Interviewer: The surface to be covered is a mostly helical face of the core-binding domain of XerC, a tyrosine recombinase from Stutzerimonas stutzeri.

The target sequence is: MQNELDAYFEYLRSARQLSGHSLDAYRRDLDKVLTYCERERIAGWRDLQGRHLRHLIAEQHRQGQSSRSLARLLSSVRGLYRYLN

The starting minibinder, 93 residues long, is: RRRRRRRIIREIKEEEIAAEREEYVIRFLAEFFGLSTDEVTTLIRQVTTTTTKKNRRRRRQLRQVLAIANRLFEIEIEMIKKRERSEERRERR

Predicted complex (target, then binder):
């Protein structure tokens, strides 16, 4: 999982020229997803399912994350899956 | 024959996706708010037909959660597409 993520960030940096602040935000969002995957023993991006994302979103909301921050996290995930496709 | 098959499959998937999206969004809202699906439907109807100051904050929250639910559904579609494309590539090789 980490190798694909590193490749994605290199793609974002070199091909899309995102700002440093945008890359930092995306990295933080996707690190939350990786931490969740490690805890739940989800081995690959193919094994991550919608129910897992719903569970993660509910956890983050209970921990005080705003709906705007949650929407950004999901935008980061969507961008990753479009890249992996 | 291949174009006809692809068009028919596309039309079926579009109709199924639209129906699945609606169900997905309602289920997500029910879980998120701790309500039944009937209560979610009632909530949406009440908020859309009545505009008061109390409903303004609730309408904003509902719109935000709807956006989350729809985005989650789109991600799930992308996850399915990734599995299907990977299977096709392995079979063709």
């Amino acid at each position: 999982m980490q190798n694909e993520l590193d490749a994605y960030f290199e793609y974002l940096r070199s091909a899309r020229q995102l700002s440093g602040h945008s890359l930092d935000a995306y990295r933080r969002d996707l690190d939350k997803v990786l931490t969740y995957c490690e805890r739940e023993r989800i081995a690959g991006w193919r094994d991550l399912q919608g129910r897992h994302l719903r569970h993660l979103i509910a956890e983050q909301h209970r921990q005080g994350q705003s709906s705007r921050s949650l929407a950004r996290l999901l935008s980061s995930v969507r961008g990753l899956y479009r890249y992996l496709n | 024959r291949r174009r006809r098959r692809r068009r028919i499959i596309r039309e079926i998937k579009e109709e199924e996706i639209a129906a699945e999206r609606e169900e997905y969004v309602i289920r997500f809202l029910a879980e998120f708010f701790g309500l039944s699906t009937d209560e979610v439907t009632t909530l949406i109807r009440q908020v859309t037909t009545t505009t008061t100051k109390k409903n303004r904050r609730r309408r904003r929250q509902l719109r935000q959660v709807l956006a989350i639910a729809n985005r989650l559904f789109e991600i799930e579609i992308e996850m399915i597409k990734k599995r299907e494309r990977s299977e096709e590539r392995r079979e063709r090789r």

What are the judgments based on?

Designer: Every structure and every effect on binding is a computed prediction, not a measurement. Each mutant is made from, and compared with, the incumbent, the best design so far.

Interviewer: Does F32Y with E78D improve binding?

Designer: No, predicted binding stays about the same, so the starting design remains. The changes add a hydroxyl in the binder's first helix and shorten an acidic side chain in its third. Neither design has a reliable placement on the target.

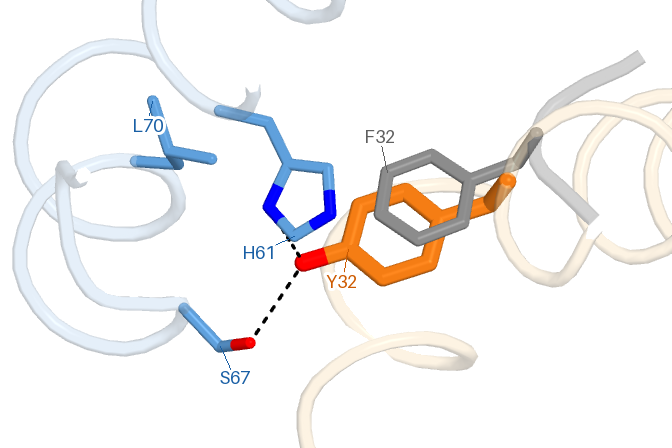
F32Y near target His61, Ser67 and Leu70, with the old side chain gray, the new one orange and target residues blue. The close-ups each come from a single predicted structure, whose polar contacts are dashed; the text counts only contacts that most of the models share.

Interviewer: Would you tag L72F as better, worse or a tie?

Designer: Worse, by prediction. It puts a bulky ring in the third helix, but there are no dependable contacts to explain the loss.

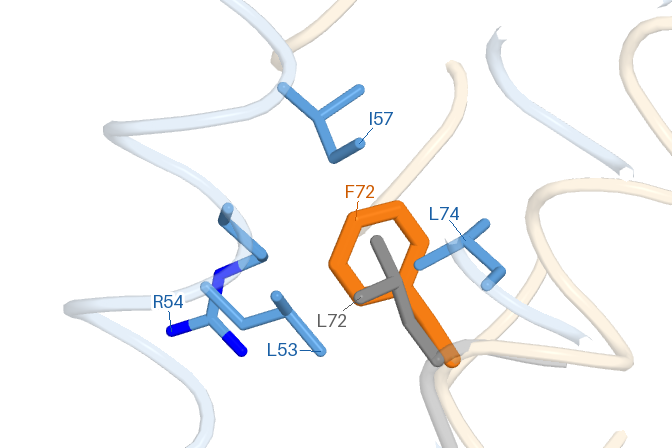
L72F near target Leu53, Arg54, Ile57 and Leu74.

Interviewer: Is E74W with E76L enhancing, neutral or detrimental for affinity?

Designer: Detrimental, as modelled. Two third-helix acids become hydrophobic, and the binder's placement stays too uncertain to suggest a cause.

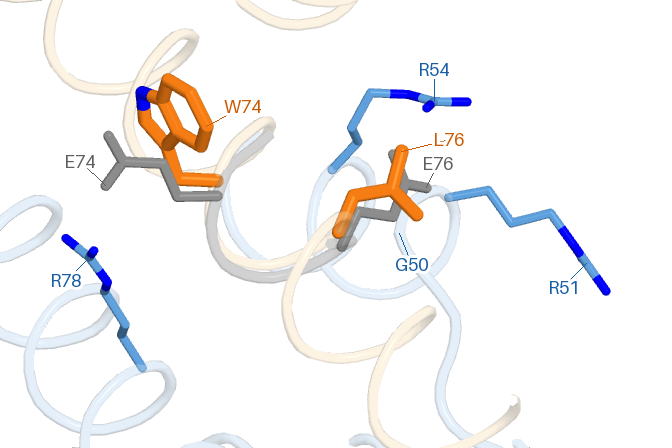
E74W and E76L with target Gly50, Arg51, Arg54 and Arg78.

Interviewer: Is R71W a stronger or weaker binder than the incumbent?

Designer: It is predicted to be weaker. A flexible, positive side chain on the third helix becomes a large aromatic one, again with no trustworthy interface to interpret.

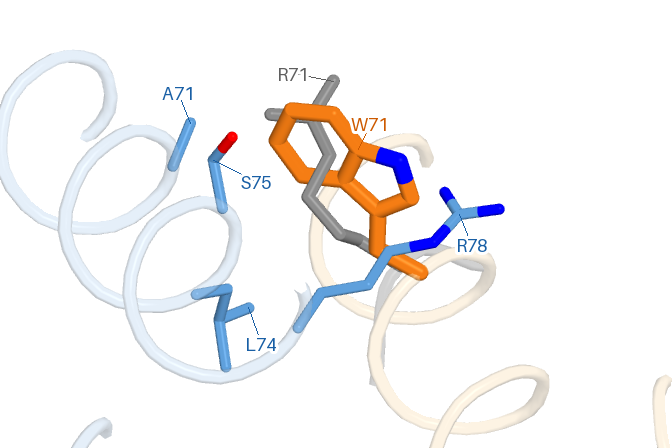
R71W beside target Ala71, Leu74, Ser75 and Arg78.

Interviewer: Suppose I75Q is introduced. Is binding predicted to drop?

Designer: Yes, it is. The third helix trades a hydrophobic side chain for a polar amide, and the pose remains unresolved.

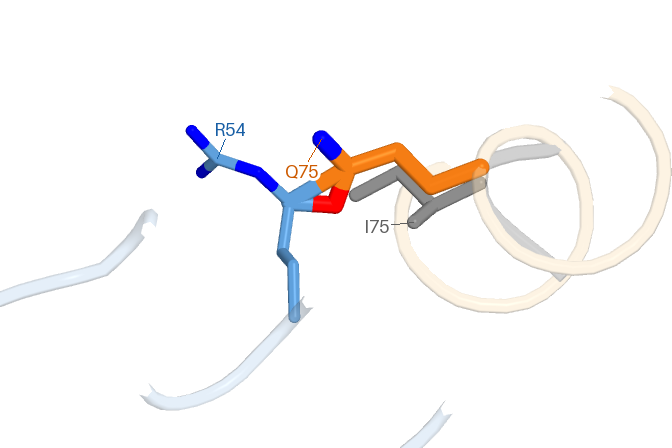
I75Q near target Arg54, with the old binder overlaid on the new pose.

Interviewer: Do E31Q, F32Y and S86L together improve binding?

Designer: Yes, predicted binding rises, and this mutant becomes the incumbent. The binder now has a defined pose, with its Tyr32 resting against and hydrogen bonding to target His61. Its Gln31 and Leu86 make no consistent contact. Tyrosine is a plausible contributor, but it brings no gain alongside E78D, so the credit stays with the trio.

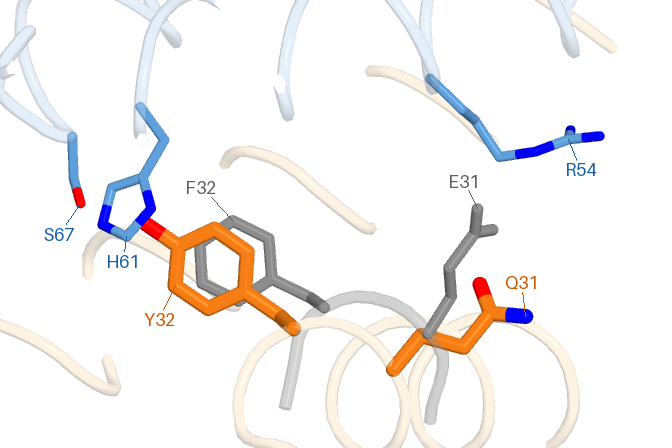
F32Y and E31Q with target Arg54, His61 and Ser67.

Interviewer: Better, worse or a tie for M79V?

Designer: Worse, in the prediction. Binder Met79, on the third helix, lies against target Gln49 and Tyr81. Valine is probably too short to reach them, and the pose becomes uncertain.

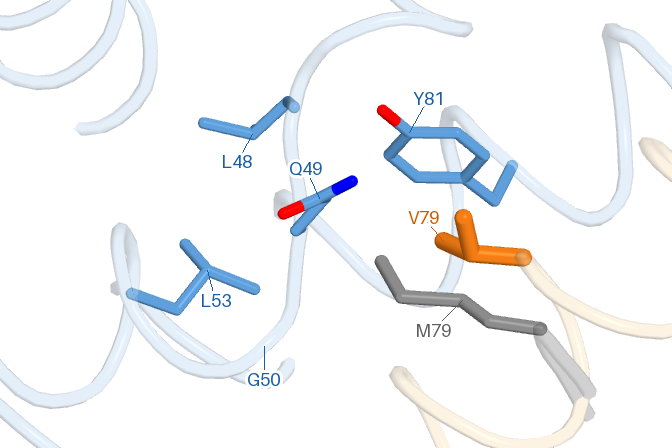
M79V near target Leu48, Gln49, Leu53 and Tyr81.

Interviewer: How would you classify the effect of I75Y?

Designer: Strongly detrimental to predicted affinity. Binder Ile75 sits against target Leu74 and Arg78, whereas the mutant has no reliable placement. Tyrosine may be too large for that space.

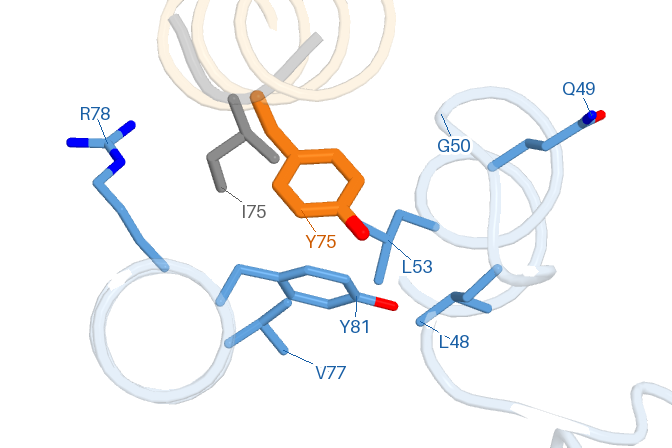
I75Y among target Leu53, Val77, Arg78 and Tyr81.

Interviewer: Is F28N stronger or weaker than the incumbent?

Designer: Weaker, as computed. Binder Phe28, on the first helix, only grazes target Arg54 and Ile57, yet asparagine leaves the pose in doubt. Even that light hydrophobic cover may matter, or the ring may support the binder's own fold.

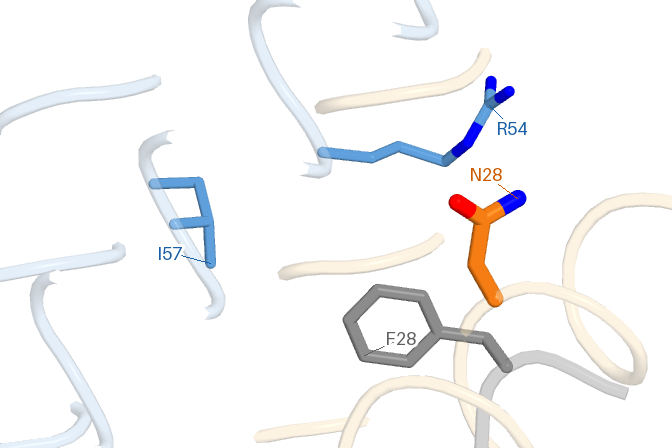
F28N beside target Arg54 and Ile57.

Interviewer: With L72A, is binding expected to fall?

Designer: No, it is expected to rise, and the change is kept. Binder Leu72 touches target Leu53, Arg54 and Leu74, while alanine touches only Leu74. Elsewhere, binder Tyr24 gains a hydrogen bond to the backbone of target Gly50, and binder Arg27 meets target Arg54. Some contacts go, including the salt bridge from binder Glu76 to that arginine. The smaller side chain may let the first helix settle closer.

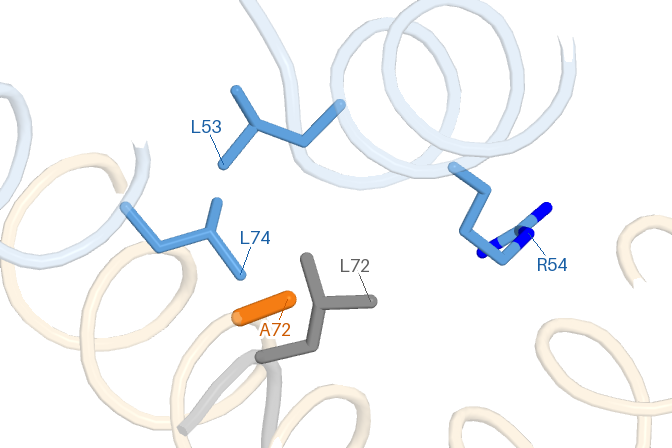
L72A with target Leu53, Arg54 and Leu74.

Interviewer: Does combining Y32F, E74G and E78V help binding?

Designer: No, predicted binding is far worse, with no dependable pose. The changes remove the groups behind binder Tyr32's hydrogen bond to target His61, binder Glu74's salt bridge with target Arg78, and binder Glu78's side-chain hydrogen bond to target Asn85. Glycine may also loosen the helix. These effects cannot be separated.

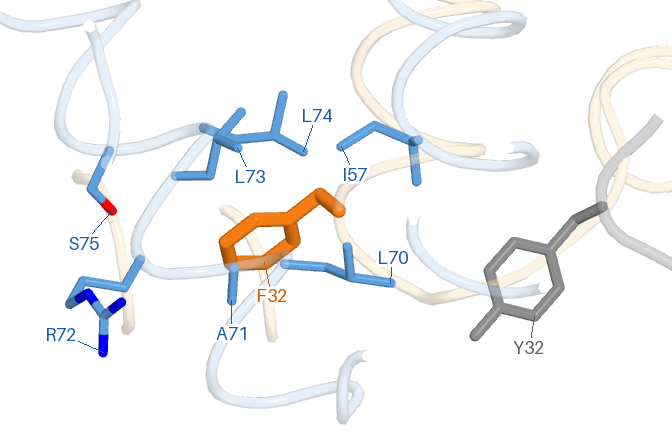
Y32F overlaid on the earlier design's pose, with target Ile57, Leu70, Ala71 and Leu74.

Interviewer: Which tag does I68L get?

Designer: Better, by prediction, so it carries forward. On the third helix, binder Ile68 contacts target Ser67, while leucine reaches target Leu70, Ala71 and Leu74. The size is the same, but branching farther from the backbone seems to suit this hydrophobic patch.

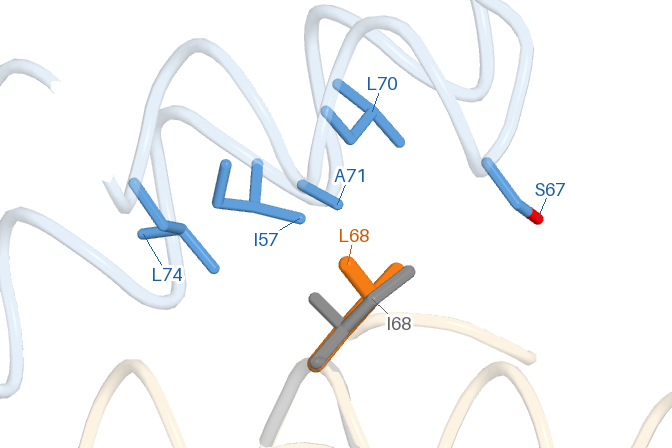
I68L near target Ser67, Leu70, Ala71 and Leu74.

Interviewer: Are Y32L, K53P and R71Q together enhancing, neutral or detrimental?

Designer: Detrimental, as modelled. Binder Leu32 still touches target His61 but loses tyrosine's hydrogen bond and its contacts with target Ile57 and Leu70. Binder Gln71 gains hydrogen bonds to target Ser75 and the backbone of target Ala71. Binder position 53 has no stable contact either way, though proline could disturb the third helix. The losses apparently outweigh the new bonds.

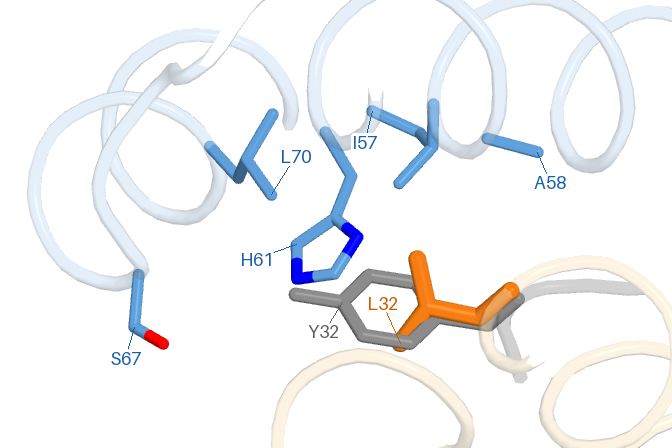
Y32L beside target Ile57, His61 and Leu70.

Interviewer: Is the mutant with Q31L, A72L and R83M stronger or weaker?

Designer: Far weaker, by prediction. Binder position 31 keeps target Arg54 but trades His55 for Ala58, and binder position 83 loses its faint contact with target Arg46, Leu48 and Gln49. With leucine back at 72, binder Glu76 regains its salt bridge and binder Tyr24 loses target Gly50. That mirrors L72A and makes leucine a suspect, though the other changes may contribute.

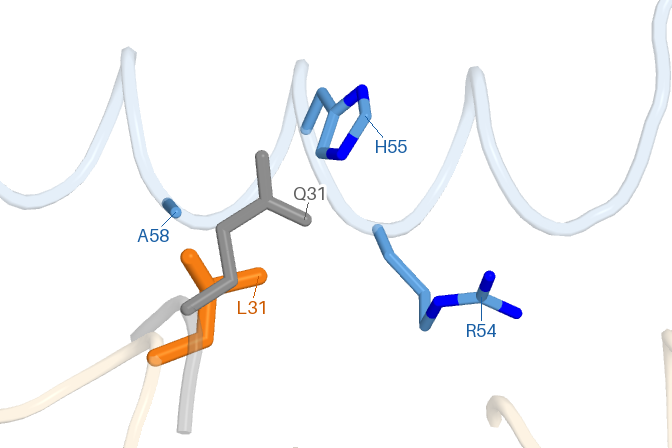
Q31L with target Arg54, His55 and Ala58.

Interviewer: Assume I75S goes in. Does predicted binding drop?

Designer: Yes, steeply. Binder Ile75 now nestles among target Leu53, Leu74, Val77 and Arg78. Small, polar serine presumably cannot fill that largely hydrophobic pocket, and the placement becomes unreliable.

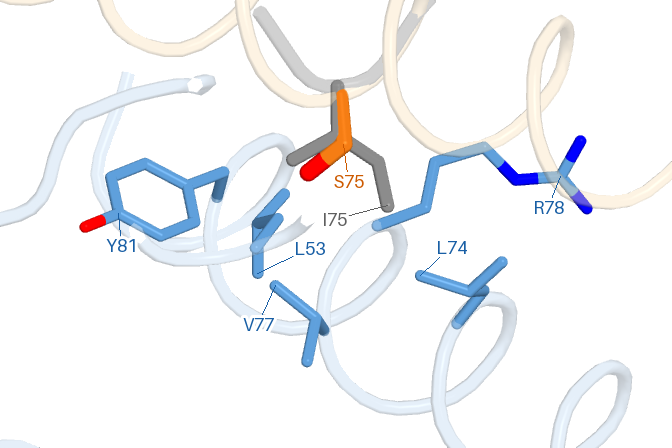
I75S overlaid on the earlier design's pose, with target Leu53, Leu74, Val77 and Arg78.

Interviewer: Does Y32K with M79N bind better?

Designer: No, it is predicted to bind far worse. Binder Tyr32 covers target Ile57, His61 and Leu70, while binder Met79 covers target Leu48, Gln49, Leu53 and Tyr81. Neither replacement holds a steady contact, and the binder adopts a different pose, probably because lysine and asparagine are poor substitutes for that packing.

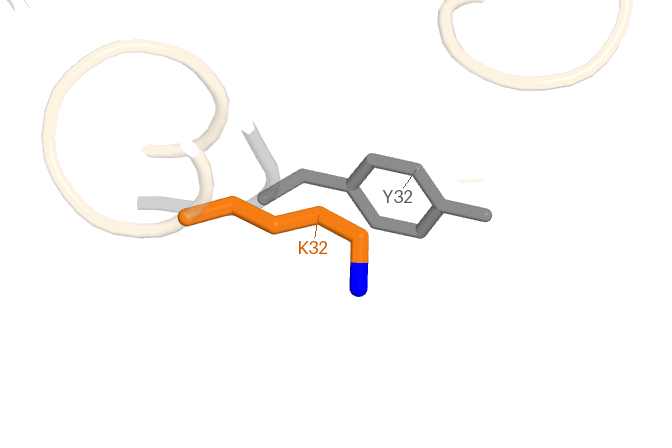
Y32K with the old binder overlaid on the new pose and no target residue near enough to draw.

Interviewer: Better, worse or a tie for R71Q with K82Y?

Designer: Better, as computed, and both are kept. Binder Gln71 retains arginine's contact with target Leu74 and adds hydrogen bonds to target Ser75 and the Ala71 backbone. Farther along the third helix, binder Lys82 touches target Leu84 and Asn85. Tyrosine spreads across target Trp45, Arg46, Tyr81 and Leu84, with a backbone hydrogen bond to Asn85. A ring plausibly suits that aromatic corner, but neither change appears alone.

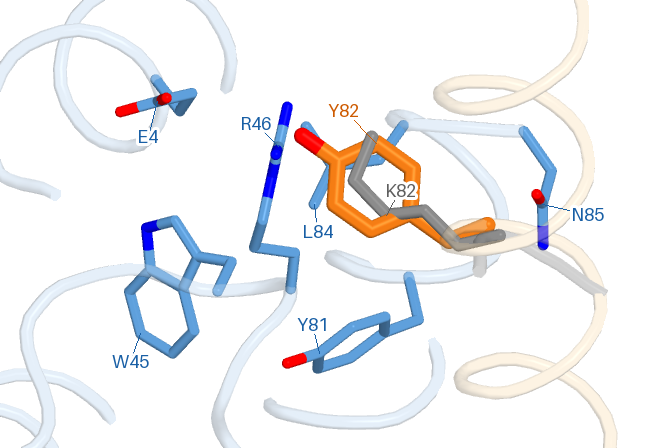
K82Y among target Trp45, Arg46, Tyr81, Leu84 and Asn85.

Interviewer: Which design is best overall?

Designer: That last mutant, which carries E31Q, F32Y, I68L, R71Q, L72A, K82Y and S86L. It is predicted to bind far better than the start, with a confidently modelled interface.

Its sequence is: RRRRRRRIIREIKEEEIAAEREEYVIRFLAQYFGLSTDEVTTLIRQVTTTTTKKNRRRRRQLRQVLALANQAFEIEIEMIKYRERLEERRERR

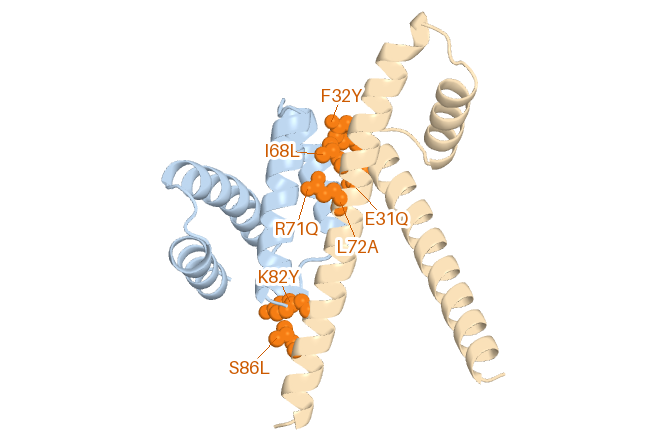
The final complex, with the target pale blue, the binder pale orange and side chains that differ from the start as orange spheres.

Interviewer: What does this target want from a binder?

Designer: The predictions favor closely fitted hydrophobic side chains along the binder's third helix: Leu68, a small Ala72 and Ile75 around target Leu74, then a long Met79 reaching target Tyr81. As a pair, they also favor a hydrogen-bonding Gln71 and an aromatic Tyr82 on that helix. On the binder's first helix, they favor rings, with Phe28 by target Ile57 and Tyr32 bonding to target His61, although Tyr32 is only ever judged alongside other changes.

They disfavor polar or oversized residues at binder position 75, shorter ones at 79, bulk at 72 and a small polar residue at 28. Salt bridges alone are a poor guide here, since a design can lose one and still be predicted to bind better.